# Editing a minibinder against a cytokinin riboside 5'-monophosphate phosphoribohydrolase

The starting design was a helical, 94-residue minibinder set against cytokinin riboside 5'-monophosphate phosphoribohydrolase from Actinomycetota.

Target: MTVCVFCASKDGVNEDIQQLAKELGKQIAGNGLRLVYGGAQVGLMGLVADAALENNGDVIGVIPKTLAQREIAHPRITSLVVTANMHERKEKMYDLADAFIALPGGMGTLEEIFEAATWTKLGMHTNQTYKPVVLLDNGKFWKDIISFLDFQVSAGFVSKESREIVLSASTVNEAIRLAIEISAVRS

Starting design: SKYEELMKKLKEVLKELVENEENFKKYMEKLIKVFMELAKVSKTKEEYREIYDELKKYSKKLAEKYEKDENSQKILVKGAALMWMASSLKAKIN

Structure prediction before any mutation:
Amino acid sequence: MTVCVFCASKDGVNEDIQQLAKELGKQIAGNGLRLVYGGAQVGLMGLVADAALENNGDVIGVIPKTLAQREIAHPRITSLVVTANMHERKEKMYDLADAFIALPGGMGTLEEIFEAATWTKLGMHTNQTYKPVVLLDNGKFWKDIISFLDFQVSAGFVSKESREIVLSASTVNEAIRLAIEISAVRS
Amino acid sequence: SKYEELMKKLKEVLKELVENEENFKKYMEKLIKVFMELAKVSKTKEEYREIYDELKKYSKKLAEKYEKDENSQKILVKGAALMWMASSLKAKIN
């Protein structure tokens, strides 16, 4: 089973979020799961990948040619896939994954979250596989976005089925449990 | 036409949402209402594409604002809303 992690390549993020990233990488590897991520050596991406490698995990990085120097492709991961552009990067990440876990990030992370969720909603994944997206934080970062998603359901704008694709967790163990259980049951 | 009036309202609401830091709930409710009304009157792939393109245009503007104010949760929530709405149209324009 493969879990794709969405997160920022940028350093300087809150130390609690850095620890969350390290624990996530450790626990993905410790649960025998394969990690797919953006392929960068630095920032939260690097922390997740390093932690998985330190725990003997299989790590696949996906990085576009245009960003490989800027994000500094990770030299020690199990496999590195180089794509022509960002669209191919995201498509490859989605194809390899059975589920997605997103750490706190910016607009690029949001784009990945909702594009992946849309692929699940529309049956666009290979064999129309159902792939959940889990928002993982320390209980604070995703709060307003989660409230907005819940509002859309209560107001009748989004179906309960569509809403259920995007889940939340405040601990790494909860996020991994959701990723494993939902992808196994719904697939 | 009704479509043209609603598209004008959509553009106005998107501009207000992106430019205003306050009254998030008010502008989001307006946006959702206009979007739902547009969905009821839209008939052609070209009309759905126009709505999609407008949502993506303002998503880009929010991304630019986020680069200058990179810890703003308000910008992130607005971005999430526009991206989710744009994604709902994907099947209609393909």

Binder helix 4 lay across target L110, F114, T118, I145 and F148. Helix 2 met target F148, F151 and F157, while helix 3 reached the target's G106 and M107. All structures and binding effects here are model predictions, and experiments might show otherwise.

Edits always name binder residues. Each mutant was compared with the baseline, the best design up to that point.

## L62Y/Y66M/V77A

L62 grazed target M107, Y66 covered target G106 and M107, and V77 met target D144 and I145. With these edits, predicted binding was greatly diminished, and no reliable binding pose emerged. Shrinking V77 or removing the Y66 ring may have cost nonpolar contact, but the effects could not be separated.

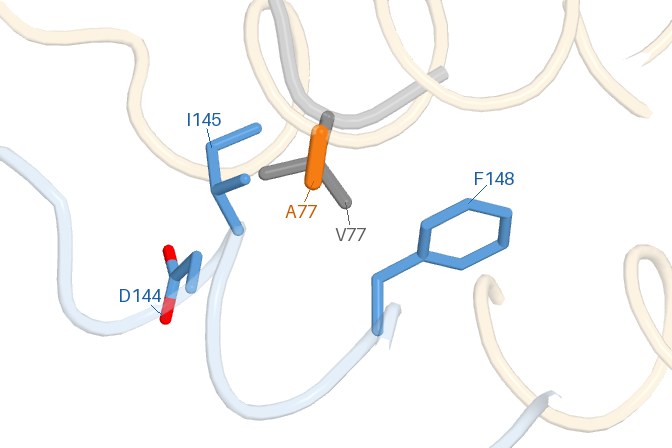
V77A beside target D144, I145 and F148, with the old side chain gray, the new one orange and target residues blue. Here and below, any dashes link polar atoms that lie close in one sampled model; some don't hold up in repeat predictions, and the text doesn't count them.

## Y66I/W84I

Y66 lay against target G106 and M107, while W84 contacted target F114, L149 and V158 and hydrogen-bonded to Q152. The mutant was expected to bind far less avidly than the baseline and could not be placed with confidence. Losing both aromatic rings at once may have left too little contact surface.

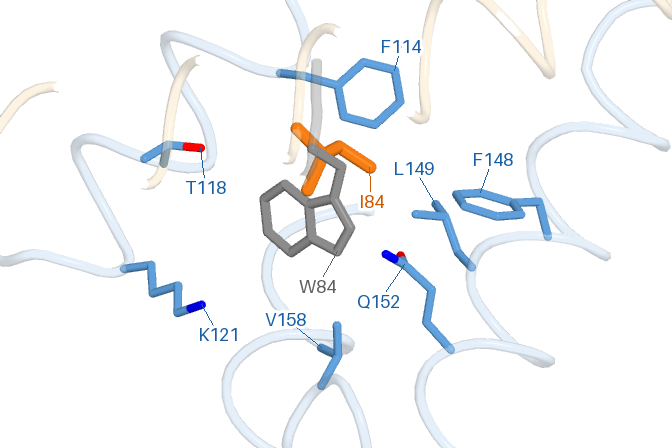
W84I with target F114, L149, Q152 and V158.

## L62Q/L76E

L62 was peripheral, whereas L76 nestled among target G106, M107, L110 and F141. So edited, the binder was predicted to bind much less readily, and its position became uncertain. Burying a carboxylate in this nonpolar pocket would be costly, making L76E the likelier cause.

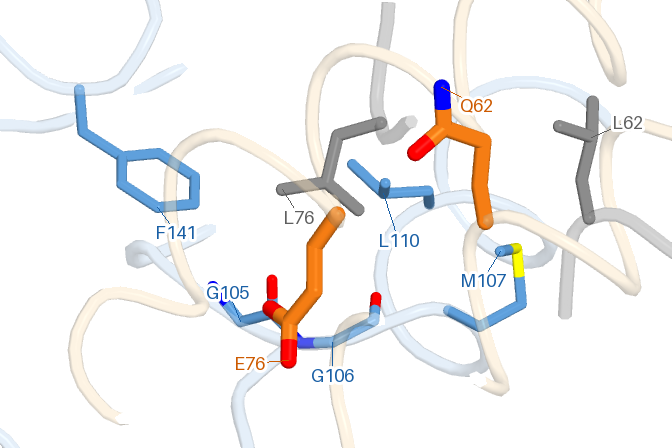
L76E and L62Q near target G106, M107, L110 and F141.

## A81G

The A81 methyl group rested on target F148. In this variant, the computed hold on the target was stronger. G81 only skimmed target F148 and Q152, and binder V77 gained contact with F148, although the hydrogen bonds from binder W84 and S87 disappeared. Removing the methyl may have let helix 4 settle differently against the ring. A81G entered the baseline.

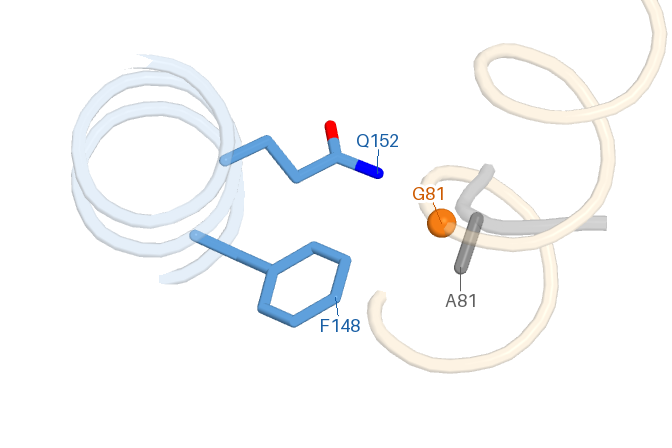
A81G beside target F148 and Q152.

## L76R

L76 still occupied the pocket formed by target G106, M107, L110 and F141. With arginine there, predicted binding fell sharply and no dependable pose remained. Together with the earlier glutamate mutant, this suggested that the pocket tolerates neither charge.

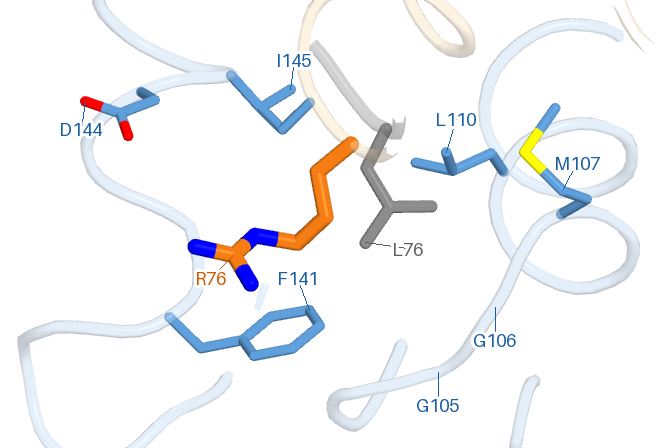
L76R among target G106, M107, L110 and F141.

## M28Q/E29V/M83L

M28 contacted target F148, E29 target F151, and M83 target M107, L110 and E111. The mutant was expected to bind about as well as the baseline. Q28 reached both phenylalanines, V29 nearly lost F151, and L83 kept L110 and E111. Small gains and losses may have cancelled, and the edits were dropped.

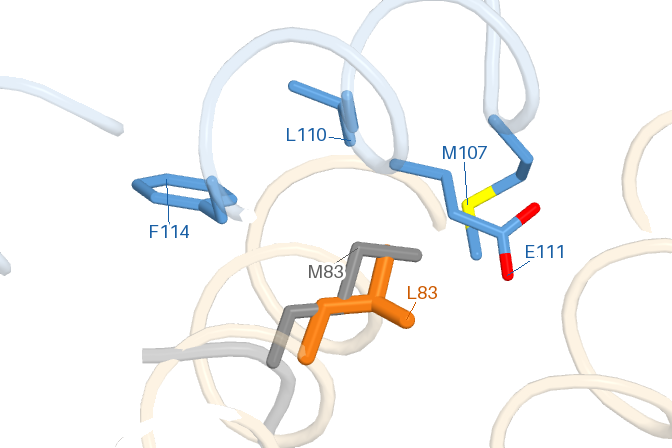
M83L with target M107, L110, E111 and F114.

## I32G/M83L

I32 leaned on target F151, and M83 on target M107, L110 and E111. Carrying both edits, the binder was predicted to bind more readily. G32 merely brushed target F157, while L83 retained L110 and E111. Leucine may suit that site, but contacts were mostly lost and did not explain the gain. Both edits were kept.

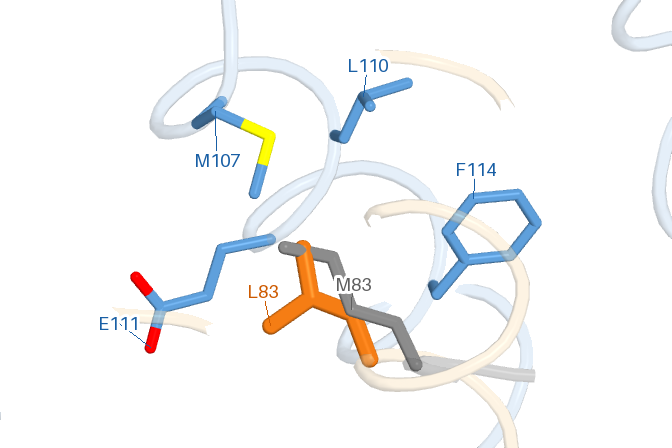
M83L beside target M107, L110, E111 and F114.

## N94Q

The binder's terminal N94 had no lasting target contact. In this variant, the modelled hold was essentially unchanged. Q94 just reached target M124, and binder F24 met target F148. A conservative change at an exposed end probably mattered little, and it was not retained.

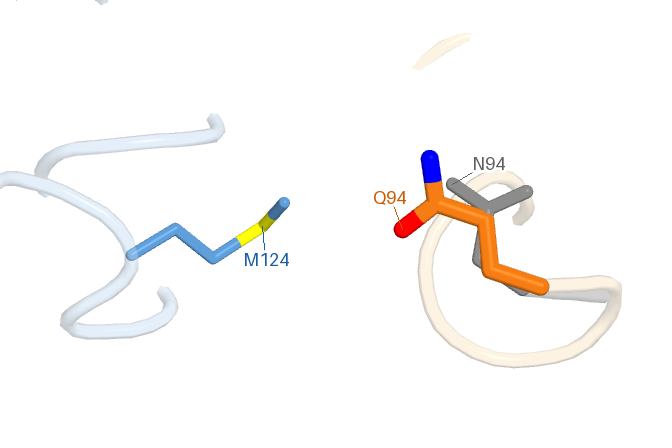
N94Q near target M124.

## M36Q/L83N/K90I

M36 contacted target F157, L83 lay on target L110 and E111, and binder K90 had no steady partner. With these edits, predicted binding was severely diminished, leaving no trustworthy pose. Polar amides replacing two hydrophobic contact residues were a plausible cause, though no edit was isolated.

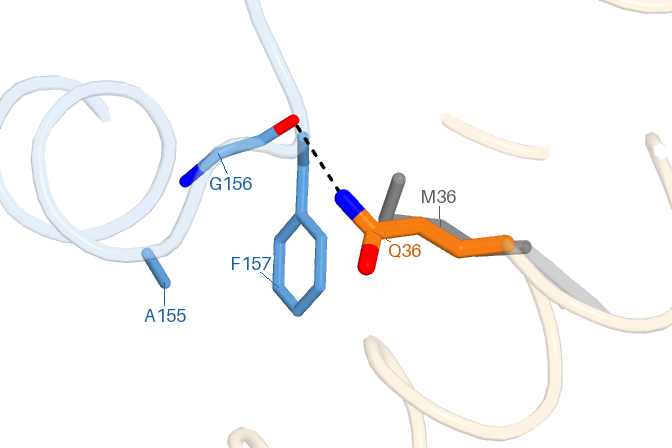
M36Q near target A155, G156 and F157.

## L76F/G79Q/A91V

L76 filled its pocket, G79 grazed target M107 and L110, and A91 grazed target L122. The mutant was expected to bind less avidly than the baseline. All three side chains made fuller contact, with F76 also reaching target W142 and I145. However, binder Y66 lost target G106, and binder E70 lost its salt bridge to target K10. The added bulk may have displaced neighboring parts of the binder.

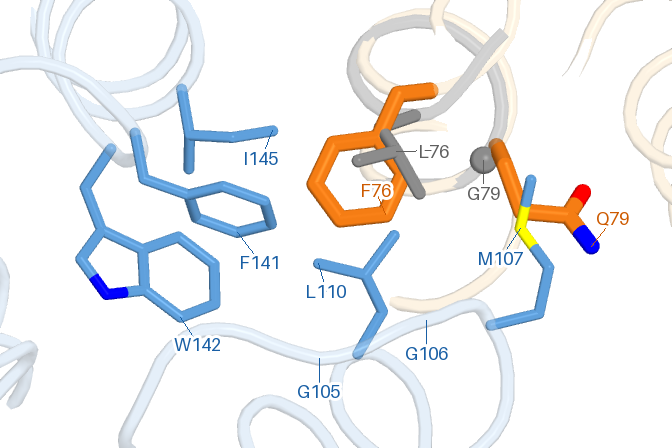
L76F and G79Q with target M107, L110, F141, W142 and I145.

## W84I/S87A

W84 spanned target F114, L149, V158 and S162, while S87 sat against target T118. So edited, the binder was predicted to bind more readily. I84 kept only F114 and A87 kept T118, but binder F24 and A80 gained target F148, and binder A91 gained target M124. Smaller side chains may have allowed closer seating. Both edits joined the baseline, hinting that Y66I, or the different background, accounted for the earlier Y66I/W84I result.

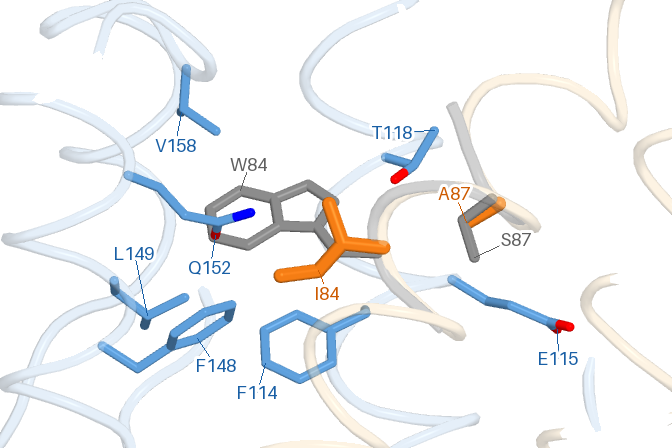
W84I and S87A with target F114, T118, L149 and V158.

## M28Q/N94Q

M28 rested on target F148, and N94 had no steady partner. In this variant, the computed hold was much weaker. Q28 still met F148 and Q94 brushed target L122, but binder E29 lost target F151, binder V77 lost F148, and the salt bridge from binder K56 to target E111 broke. Both edits had appeared in neutral mutants, so the penalty may have depended on their pairing or on the newer baseline.

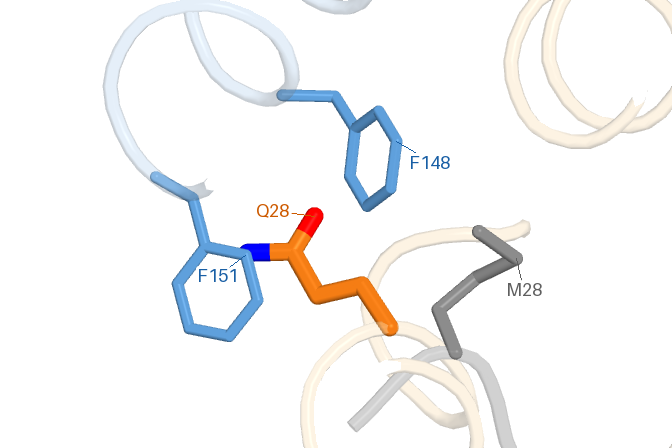
M28Q near target F148 and F151, with the old binder laid onto the new pose.

## K25M/G32L/K33Y

K25 contacted target F151, while G32 and K33 only skimmed target F157. With these edits, predicted binding was enhanced. M25 lay against target F148 and F151, L32 bridged F148 and F157, and Y33 stayed marginal. Binder E29 also reached F157. Better nonpolar cover of these rings was a plausible explanation, and all three edits were carried forward.

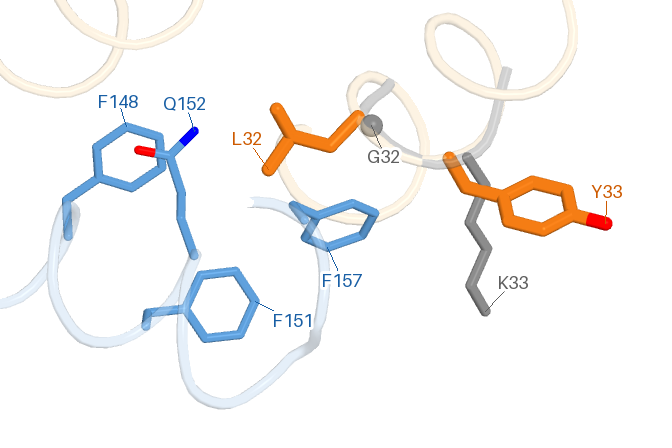
G32L and K33Y with target F148, F151 and F157.

## M25K/G81A

M25 touched target F148 and F151, and G81 grazed F148. This double reversion was expected to bind much as the baseline did. K25 lost steady contact, whereas A81 regained F148. Either the changes offset each other or neither position mattered much in this background. The baseline stood.

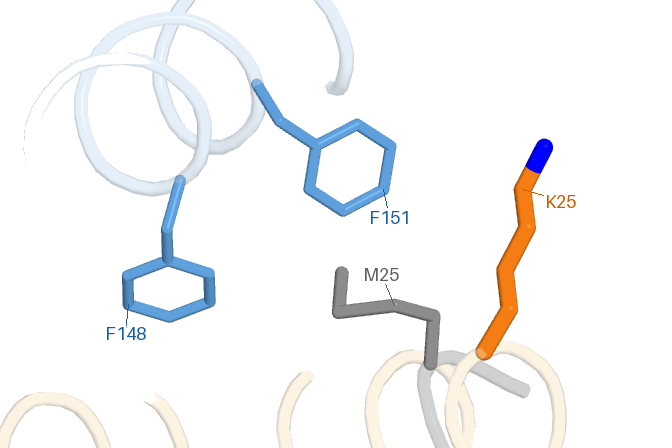
M25K near target F148 and F151.

## I84F

I84 contacted only target F114. With phenylalanine there, the binder was predicted to bind less readily. F84 extended to target L149, Q152, V158 and R163, but binder M25 lost target F151, binder E29 lost target F157, and the K56 salt bridge to target E111 broke. A large ring here apparently gained local contact at the expense of the wider fit.

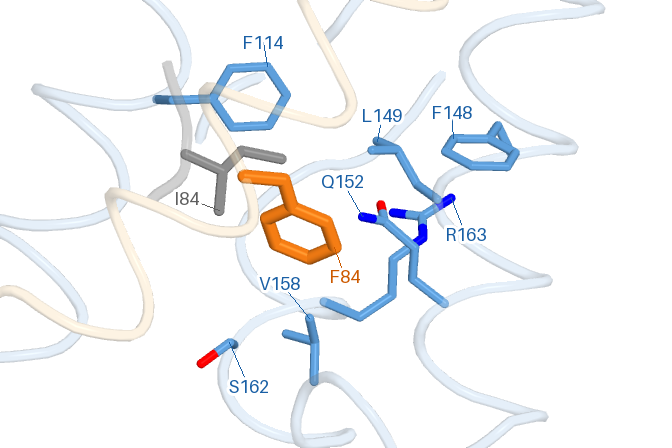
I84F among target F114, L149, Q152, V158 and R163.

## E29V/L32G/K92L

E29 met target F151 and F157, L32 met target F148 and F157, and K92 had no steady partner. In this variant, the modelled hold was about the same. V29 kept F151, G32 only brushed F157, and L92 stayed off the target. The lost contacts carried no evident cost, which argued against crediting L32 alone for the earlier gain. The edits were not adopted.

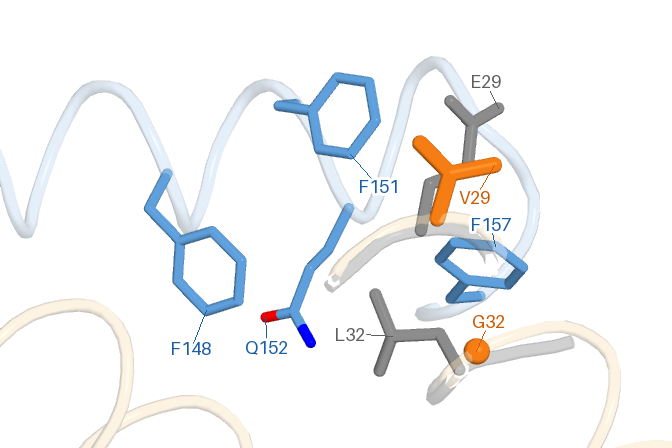
E29V and L32G with target F148, F151 and F157.

## The final design and what the target favors

The best design carried K25M/I32L/K33Y/A81G/M83L/W84I/S87A relative to the start. It had a confidently modelled interface and was predicted to bind far better than the starting design.

Final design: SKYEELMKKLKEVLKELVENEENFMKYMEKLLYVFMELAKVSKTKEEYREIYDELKKYSKKLAEKYEKDENSQKILVKGAGLLIMAASLKAKIN

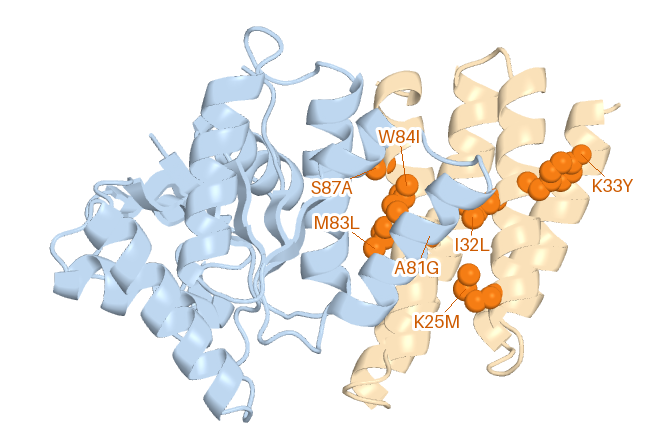
The final complex, with the target pale blue, the binder pale orange and side chains that differ from the start as orange spheres.

The predictions favored a largely nonpolar interface centered on binder helix 4. Leucine suited position 76, in the pocket of target G106, M107, L110 and F141. Leucine or methionine suited position 83, against target L110 and E111. Compact residues fitted elsewhere on this helix: V77 and A80 by target F148, glycine or alanine at 81, I84 on target F114, and A87 on target T118.

On helix 2, the best design covered target F148, F151 and F157 with M25, M28, E29, L32 and M36, although positions 25, 29 and 32 tolerated change. Binder Y66 sat on target G106, and binder K56 and K90 formed salt bridges to target E111 and E115.

The predictions argued most directly against charge at position 76 and an aromatic ring at 84. Evidence from combined edits also cautioned against replacing Y66, placing polar residues at 28, 36 or 83, and adding bulk at 76, 79 and 91 together. Overall fit appeared to matter more than how much surface any one side chain reached.